Client: Which surface of the target, a bacterial YCII-related domain-containing protein, does this minibinder cover?

The target sequence is: MFLILLKFSTNKARAPEVMADHVAWLKQGFDDGVFDLAGSLQPQLGGGILARAATRAEVEARVAADPFVIEDVVTAEILELTPSRASADFTFLLPEVAA

The starting binder is: MAEEKKEEFRKIANGLEEEMDSYQKRFKKASEADPDPDSDESNKYFTDFFVKMQNALRILLEIRDKVDEDNEKRAKELVEDLQERVAKFEEFFQ

This is the structural model for those sequences.
């Protein structure tokens, strides 16, 4: 699974001009079943996204198409997390055992 | 729901979108006049507007989806929620 960090950058003041396009981009990621969760990175760092149903190449391509990334409102860092332990309600995140 | 009712919801959503666009333009202008935009206070003020506007835009898109899905009850609930949220943006400029 991927942790996508969208940290505010030098052009954050342009966010109002680009925000509608960014929200549409975010919605498309959810509608496509790639994004699972999005929220605010505290304190005042920007946004975060969890994504599962994609390859690293697909995640990189999606993130590069984010209007906020294109306009340098945010910079993106993509971290791959391979789940190894989960609480009872989250065992569905664990990778299946290889055959 | 009837096509006339769907068009009524779309007109309301479009009007709310215009109000939100106006608030975004006002906020950008206020931010350009900020003498210390990198201060903790200015960053908190910016982030608060950013989060609230992003949530409002998400709700706007969901209204349009529920109208397209013929879900009048849910579309009405979301319109009332968005109207409340949009009215509160005036507080950023007091």
């Amino acid at each position: 699974m991927f942790l996508i960090l969208l940290k505010f950058s030098t052009n954050k003041a342009r966010a109002p001009e680009v925000m509608a396009d960014h929200v549409a981009w975010l919605k498309q990621g959810f509608d496509d079943g790639v994004f699972d969760l999005a929220g605010s990175l505290q304190p005042q760092l920007g946004g975060g996204i969890l994504a599962r149903a994609a390859t690293r190449a697909e995640v990189e391509a999606r993130v590069a198409a984010d209007p906020f990334v294109i306009e340098d409102v945010v910079t993106a860092e993509i971290l791959e997390l391979t789940p190894s332990r989960a609480s009872a309600d989250f065992t569905f995140l664990l990778p299946e055992v290889a055959a | 729901m009837a096509e006339e009712k769907k068009e009524e919801f779309r007109k309301i959503a479009n009007g709310l979108e215009e109000e939100m666009d106006s608030y975004q333009k006002r906020f950008k202008k206020a931010s350009e006049a900020d003498p210390d935009p990198d201060s903790d206070e200015s960053n908190k003020y910016f982030t608060d507007f950013f989060v609230k506007m992003q949530n409002a835009l998400r709700i706007l898109l969901e209204i349009r989806d529920k109208v397209d899905e013929d879900n009048e009850k849910r579309a009405k609930e979301l319109v009332e929620d968005l109207q409340e949220r949009v009215a509160k943006f005036e507080e950023f400029f007091q």

Consultant: Mostly a helical stretch, from target Lys12 to Lys27, along with nearby Phe8, Gln44 and Phe68. The binder's second helix lies along this surface, while its first helix meets target Pro16 and Glu17. All the structures and outcomes here are computed rather than measured, and real binding may differ. Each variant is built on and compared with the reference, meaning the best design so far.

Client: Suppose someone swaps binder phenylalanine 50 to histidine. Is that an upgrade for binding?

Consultant: No, a predicted downgrade. Phe50, on the second helix, nestles against target Phe8, Ala15, Met19 and Phe68. Histidine loses both aromatic partners, and binder Met53 leaves target Met19. A polar ring probably suits this oily patch poorly.

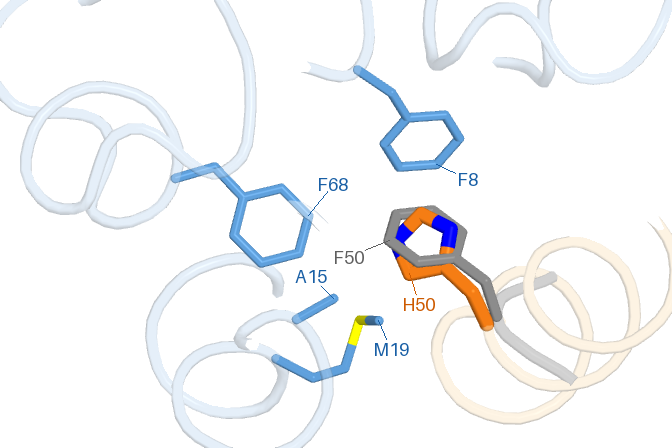
Binder phenylalanine 50 to histidine, with the old side chain gray, the new one orange, and target Phe8, Ala15, Met19 and Phe68 blue. Dashes in these pictures mark polar contacts in a single prediction; only those that persist from model to model count as bonds in the text.

Client: Does phenylalanine 50 to tryptophan improve binding?

Consultant: No, it makes predicted binding far worse. Tryptophan keeps target Phe8, Met19 and Phe68 but loses Ala15. That modest change hardly explains the drop, though the larger ring may be awkward to accommodate.

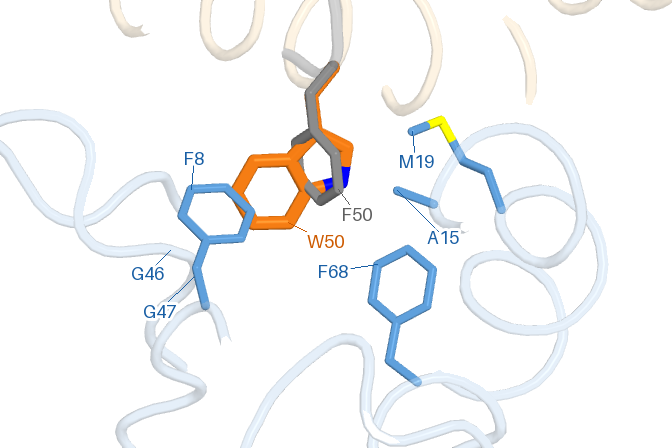
Binder phenylalanine 50 to tryptophan, among target residues including Phe8, Ala15, Met19 and Phe68.

Client: Consider phenylalanine 46 to glutamine with aspartate 65 to proline. Does that raise, lower or preserve binding?

Consultant: It is predicted to lower it sharply. In the reference, binder Phe46 rests against target Phe8, Lys12 and Ala15, and binder Asp65 forms a salt bridge with target Lys27. The variant cannot be placed reliably, so its contacts are unknown. Losing the ring could hurt, as could putting proline into the second helix.

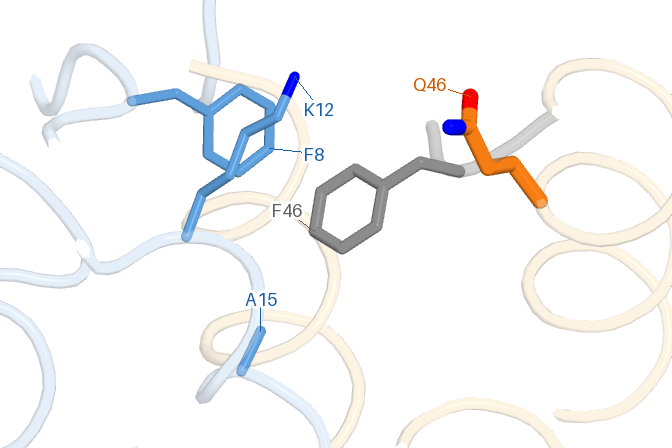
Binder phenylalanine 46 to glutamine, overlaid on the reference's pose beside target Phe8, Lys12 and Ala15.

Client: Does phenylalanine 46 to tryptophan, with glutamine 54 to lysine, reduce affinity?

Consultant: Yes, it reduces the computed affinity. Trp46 keeps target Lys12 but loses Phe8 and Ala15. Lys54 touches target Met19 and Val23 as glutamine does, and binder Leu61 gains target Ala24. Poorer ring fit is plausible, but neither swap is tested alone.

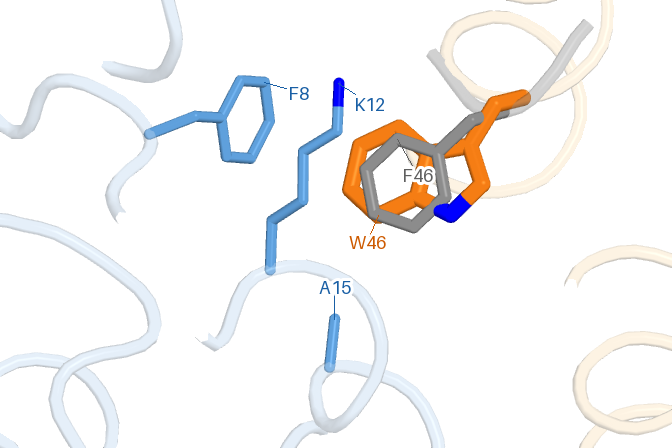
Binder phenylalanine 46 to tryptophan, beside target Phe8, Lys12 and Ala15.

Client: Suppose glutamate 32 to aspartate is introduced. What happens to binding?

Consultant: It is expected to improve, and this variant becomes the reference. Neither side chain at this first-helix position keeps in contact with the target, although binder Lys28 now reaches target Ala13. The effect may be indirect.

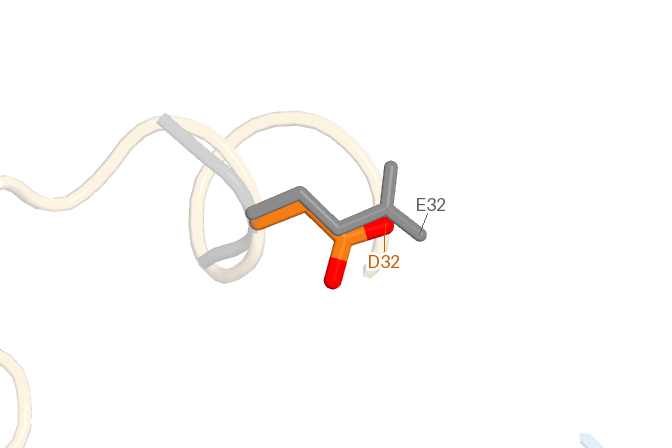
Binder glutamate 32 to aspartate, with no target residue near enough to draw.

Client: With Asp32 in place, is phenylalanine 50 to histidine an upgrade?

Consultant: No, a large predicted downgrade. Histidine touches target Ala15, Pro16 and Met19 but again loses Phe8 and Phe68, while binder Met53 again parts from target Met19. Reaching the proline apparently does not compensate.

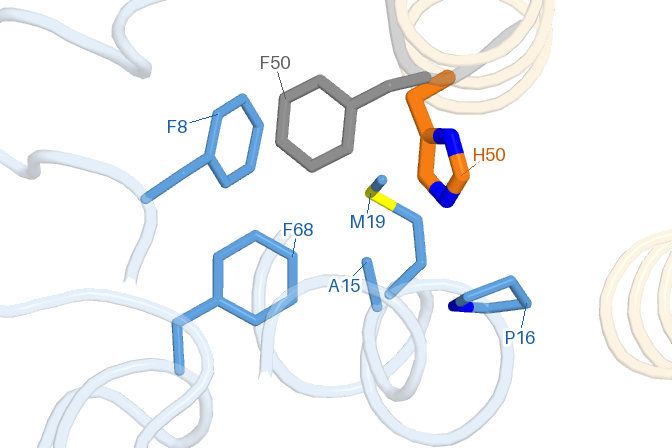
Binder phenylalanine 50 to histidine, among target Phe8, Ala15, Pro16, Met19 and Phe68.

Client: Does serine 31 to glutamate, with asparagine 43 to threonine, improve binding?

Consultant: No, modelled binding is far worse. Glu31 leans on target Ala13, which serine only grazes, while Thr43, on the second helix, trades a hydrogen bond to target Lys12 for contact with target Gln44. Binder Gln24 gains a hydrogen bond to the target's Pro16 backbone, but binder Lys28 loses Ala13 and Pro16. Either swap could be responsible.

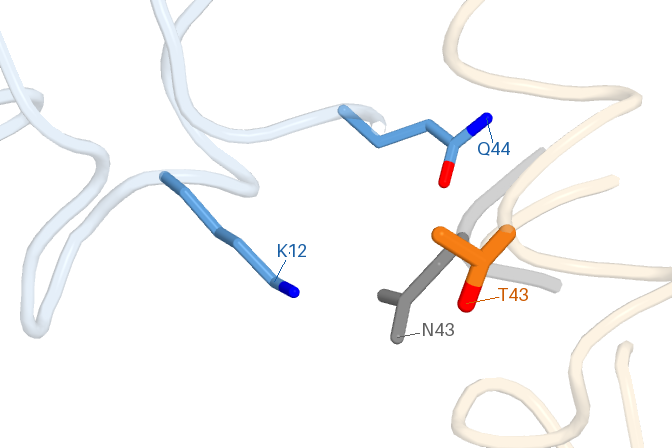
Binder asparagine 43 to threonine, near target Lys12 and Gln44.

Client: Consider serine 31 to isoleucine with aspartate 70 to glycine. Is binding raised, lowered or preserved?

Consultant: Raised, in the prediction, so both swaps join Asp32 in the reference. Ile31 covers target Ala13 and Pro16, small nonpolar surfaces suited to its branched hydrocarbon. Also on the first helix, Phe27 gains target Pro16, and Lys28 hydrogen bonds to the target's Ala13 backbone. Position 70 sits in a loop without lasting target contact, so Ile31 is the likelier contributor, though unproven.

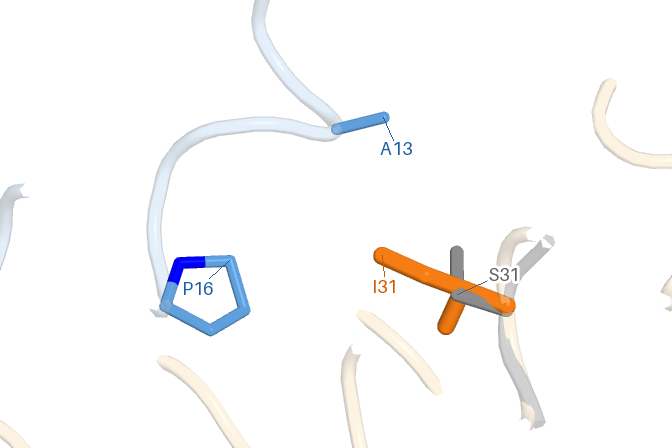
Binder serine 31 to isoleucine, beside target Ala13 and Pro16.

Client: Does leucine 61 to aspartate reduce affinity?

Consultant: Yes, predicted affinity falls. Leu61, on the second helix, lies against target Val23 and Lys27, whereas aspartate keeps only Lys27. Binder Leu57 also loses target Ala20, and binder Lys28 its salt bridge to target Glu17. The lost packing may outweigh any relief from separating the like charges of binder Asp65 and target Asp31.

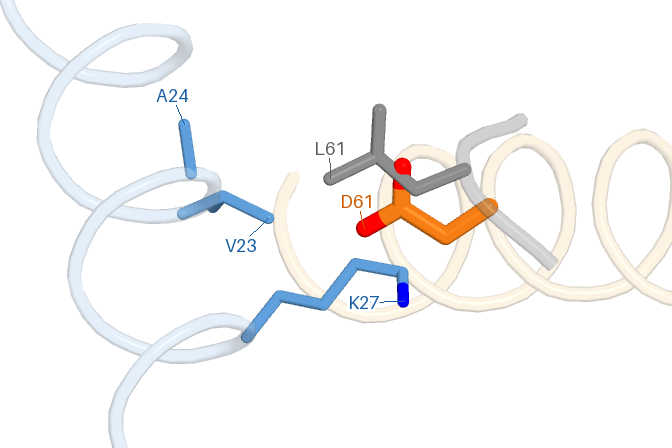
Binder leucine 61 to aspartate, near target Val23, Ala24 and Lys27.

Client: Suppose the binder takes lysine 44 to glutamine. What happens?

Consultant: Little change in binding is predicted, so the reference stands. The lysine only brushes target Gln44, in a loop, while the new glutamine hydrogen bonds to it. Such a bond may gain little because water can satisfy the same groups.

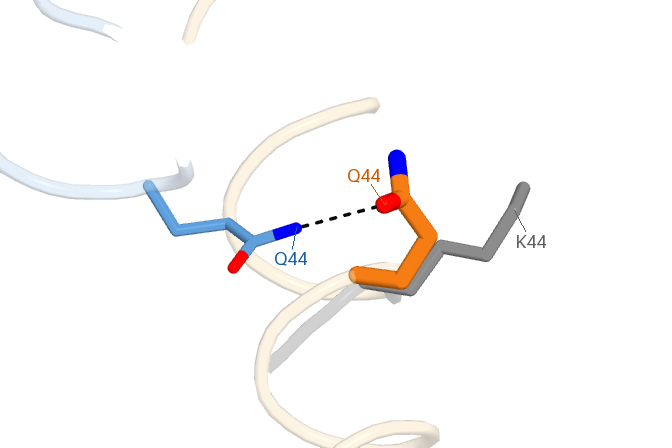
Binder lysine 44 to glutamine, beside the target's own Gln44.

Client: Would swapping glutamine 24 to leucine be an upgrade?

Consultant: No, the prediction is more of a wash, and Gln24 stays. Either side chain rests on target Pro16 from the first helix. Binder Lys28 loses its packing against target Ala13 and its salt bridge to Glu17, with no evident net cost.

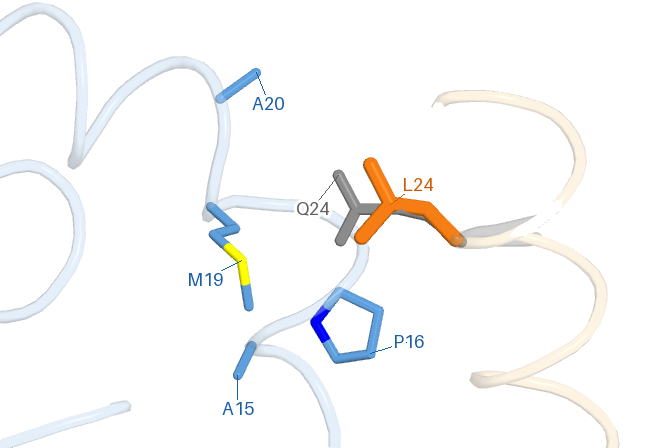
Binder glutamine 24 to leucine, near target Ala15, Pro16, Met19 and Ala20.

Client: Does lysine 28 to histidine improve binding?

Consultant: No, it makes computed binding worse. Lysine stretches across target Ala13, Pro16 and Glu17, bonding to the Ala13 backbone and pairing with the charge of Glu17. Histidine keeps Pro16 and Glu17, with a hydrogen bond replacing the salt bridge, but loses Ala13 entirely. Shorter and mostly neutral, it probably cannot do both jobs.

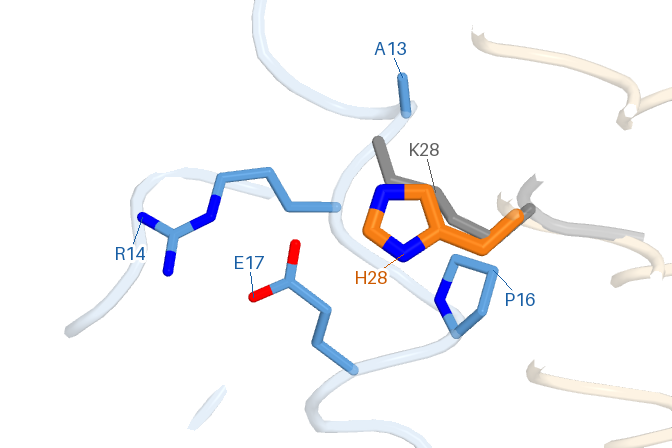
Binder lysine 28 to histidine, beside target Ala13, Arg14, Pro16 and Glu17.

Client: Consider isoleucine 31 to histidine. Does it raise, lower or preserve binding?

Consultant: It lowers predicted binding. Histidine keeps target Ala13 but loses Pro16. Binder Phe27 also leaves that proline, and binder Lys28 stops packing against Ala13. This single swap suggests that isoleucine helps seat the first helix.

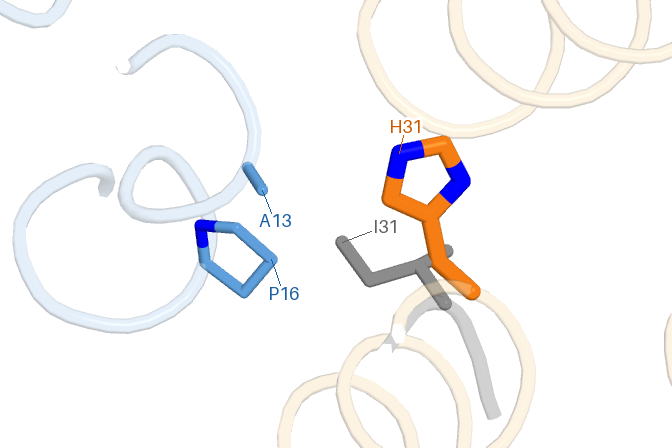
Binder isoleucine 31 to histidine, beside target Ala13 and Pro16.

Client: Does methionine 20 to leucine, with glutamine 24 to leucine, reduce affinity?

Consultant: No, expected affinity stays about as it is, and neither swap is kept. Binder position 20 has no persistent target contact either way. Leu24 retains target Pro16, and binder Lys28 loses the same contacts as with Leu24 alone.

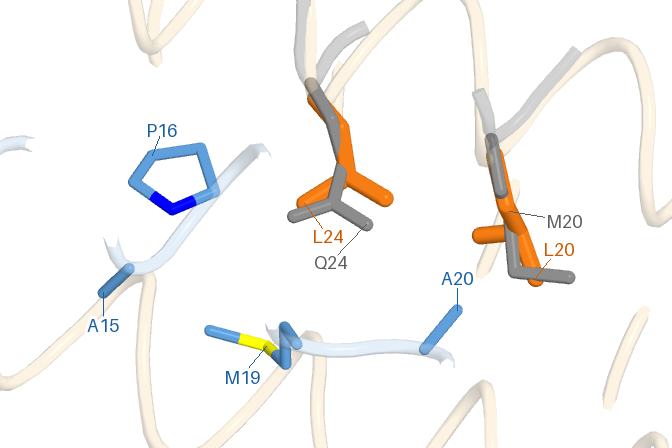
Binder glutamine 24 to leucine and methionine 20 to leucine, with target Ala15, Pro16, Met19 and Ala20.

Client: Suppose phenylalanine 27 to isoleucine and phenylalanine 50 to glycine arrive together. What happens to binding?

Consultant: Probably little change, by the prediction, and the reference holds. Ile27 keeps the contact with target Pro16. Gly50 gives up the ring's packing and merely skims target Met19, while binder Phe46 loses target Phe8 and Lys12, and binder Lys28 its packing on target Ala13. The contacts do not explain why so much loss is tolerated.

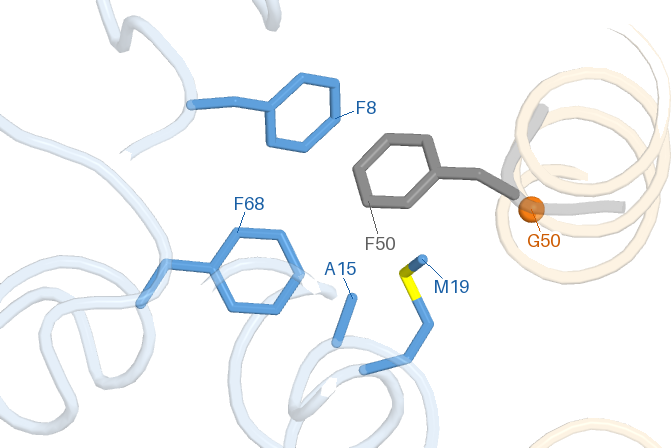
Binder phenylalanine 50 to glycine, among target Phe8, Ala15, Met19 and Phe68.

Client: Suppose someone swaps leucine 61 to arginine. Is that an upgrade?

Consultant: No, a steep downgrade in modelled binding. Arginine keeps target Lys27 but exchanges Val23 for Ala24, and binder Phe27 loses target Pro16. Putting a positive charge beside the target's lysine may compound the loss of nonpolar packing.

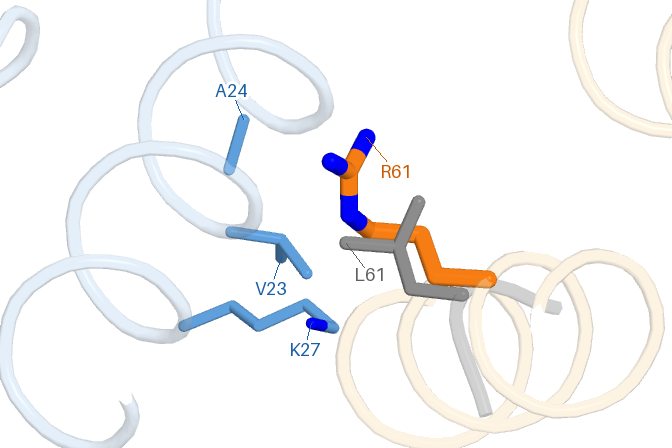
Binder leucine 61 to arginine, near target Val23, Ala24 and Lys27.

Client: Does glutamine 24 to methionine, with isoleucine 31 to glutamine, improve binding?

Consultant: No, predicted binding worsens. Met24 adds target Met19 to Pro16, but Gln31 scarcely reaches target Ala13 and Pro16. Binder Phe27 and Lys28 both leave that proline, and Lys28 loses its backbone hydrogen bond. This resembles the histidine result at 31, although methionine may share the blame.

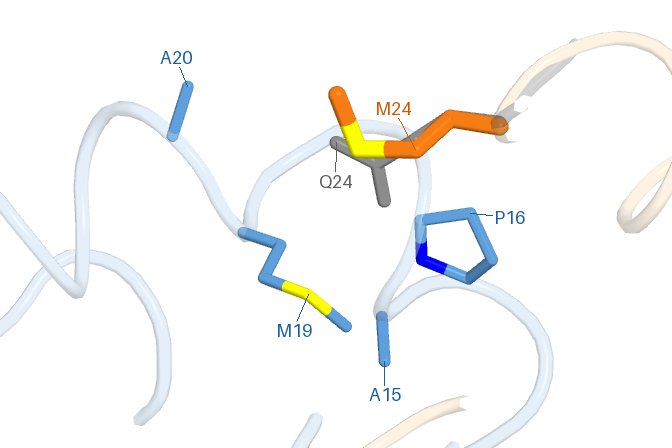
Binder glutamine 24 to methionine, near target Ala15, Pro16, Met19 and Ala20.

Client: Consider lysine 44 to alanine with leucine 61 to tyrosine. Does binding rise, fall or hold?

Consultant: It is expected to fall. Alanine, like lysine, only grazes target Gln44, and tyrosine keeps target Val23 and Lys27. Binder Phe27 loses target Pro16, so the bulkier ring might shift the binder, but the local contacts offer no clear cause.

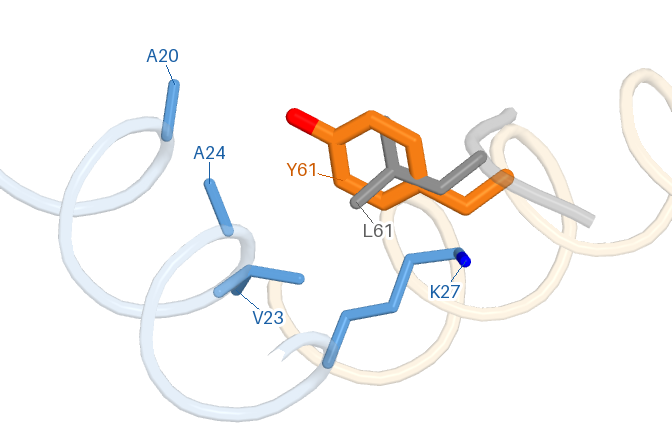
Binder leucine 61 to tyrosine, near target Ala20, Val23, Ala24 and Lys27.

Client: Does lysine 28 to isoleucine reduce affinity?

Consultant: Yes, it reduces modelled affinity. Isoleucine still touches target Pro16 and Glu17 but loses Ala13, and its side chain can form neither the hydrogen bond nor the salt bridge. Binder Phe27 and Ile31 both lose target Pro16, although binder Leu61 gains target Ala24. Nonpolar contact alone seems insufficient at 28.

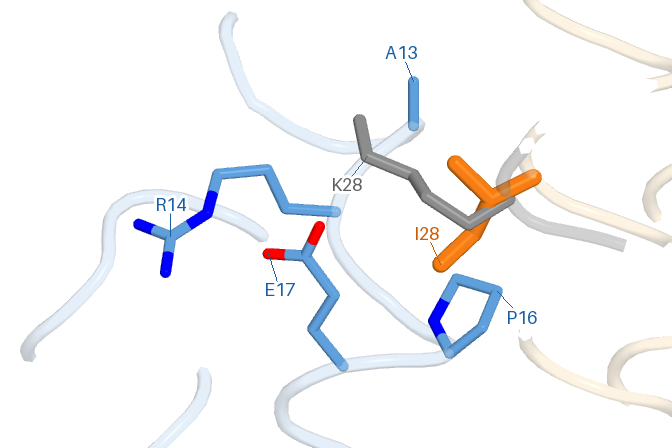
Binder lysine 28 to isoleucine, beside target Ala13, Arg14, Pro16 and Glu17.

Client: Which design comes out best overall?

Consultant: The one carrying glutamate 32 to aspartate, serine 31 to isoleucine and aspartate 70 to glycine. It is predicted to bind far better than the start, with a confidently modelled interface.

Its sequence is: MAEEKKEEFRKIANGLEEEMDSYQKRFKKAIDADPDPDSDESNKYFTDFFVKMQNALRILLEIRDKVDEGNEKRAKELVEDLQERVAKFEEFFQ

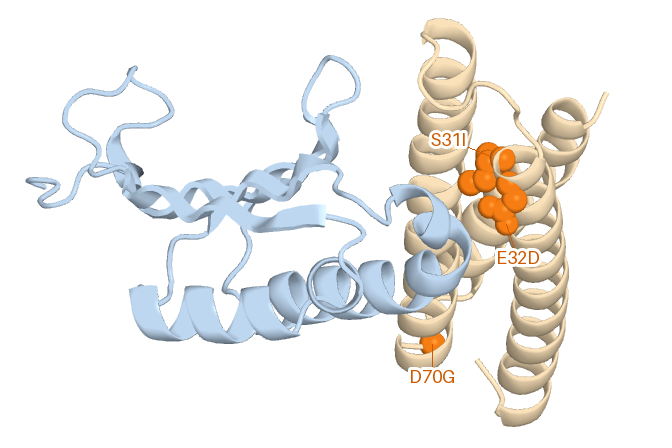
The whole final complex, with the target pale blue, the binder pale orange and side chains that differ from the start as orange spheres.

Client: So what does this target want from a binder?

Consultant: On the binder's first helix, the predictions favor nonpolar cover for target Ala13 and Pro16, from Ile31 with Phe27 nearby, and a long, positive Lys28 that reaches both target Glu17 and the Ala13 backbone. They prefer aspartate to glutamate at 32, while position 24 accepts glutamine or leucine.

On the second helix, they favor Leu61 against target Val23 and Lys27, and phenylalanine over histidine or tryptophan at 50, facing target Phe8, Ala15, Met19 and Phe68. That ring cannot be called essential, since glycine is tolerated alongside Ile27. Binder Asn43, Phe46 and Asp65 look worth keeping for their hydrogen bond, aromatic packing and salt bridge respectively, though that evidence comes only from paired swaps.

The predictions argue against either charge at binder position 61, polar side chains at 31, histidine or isoleucine at 28, and polar or oversized rings at 50.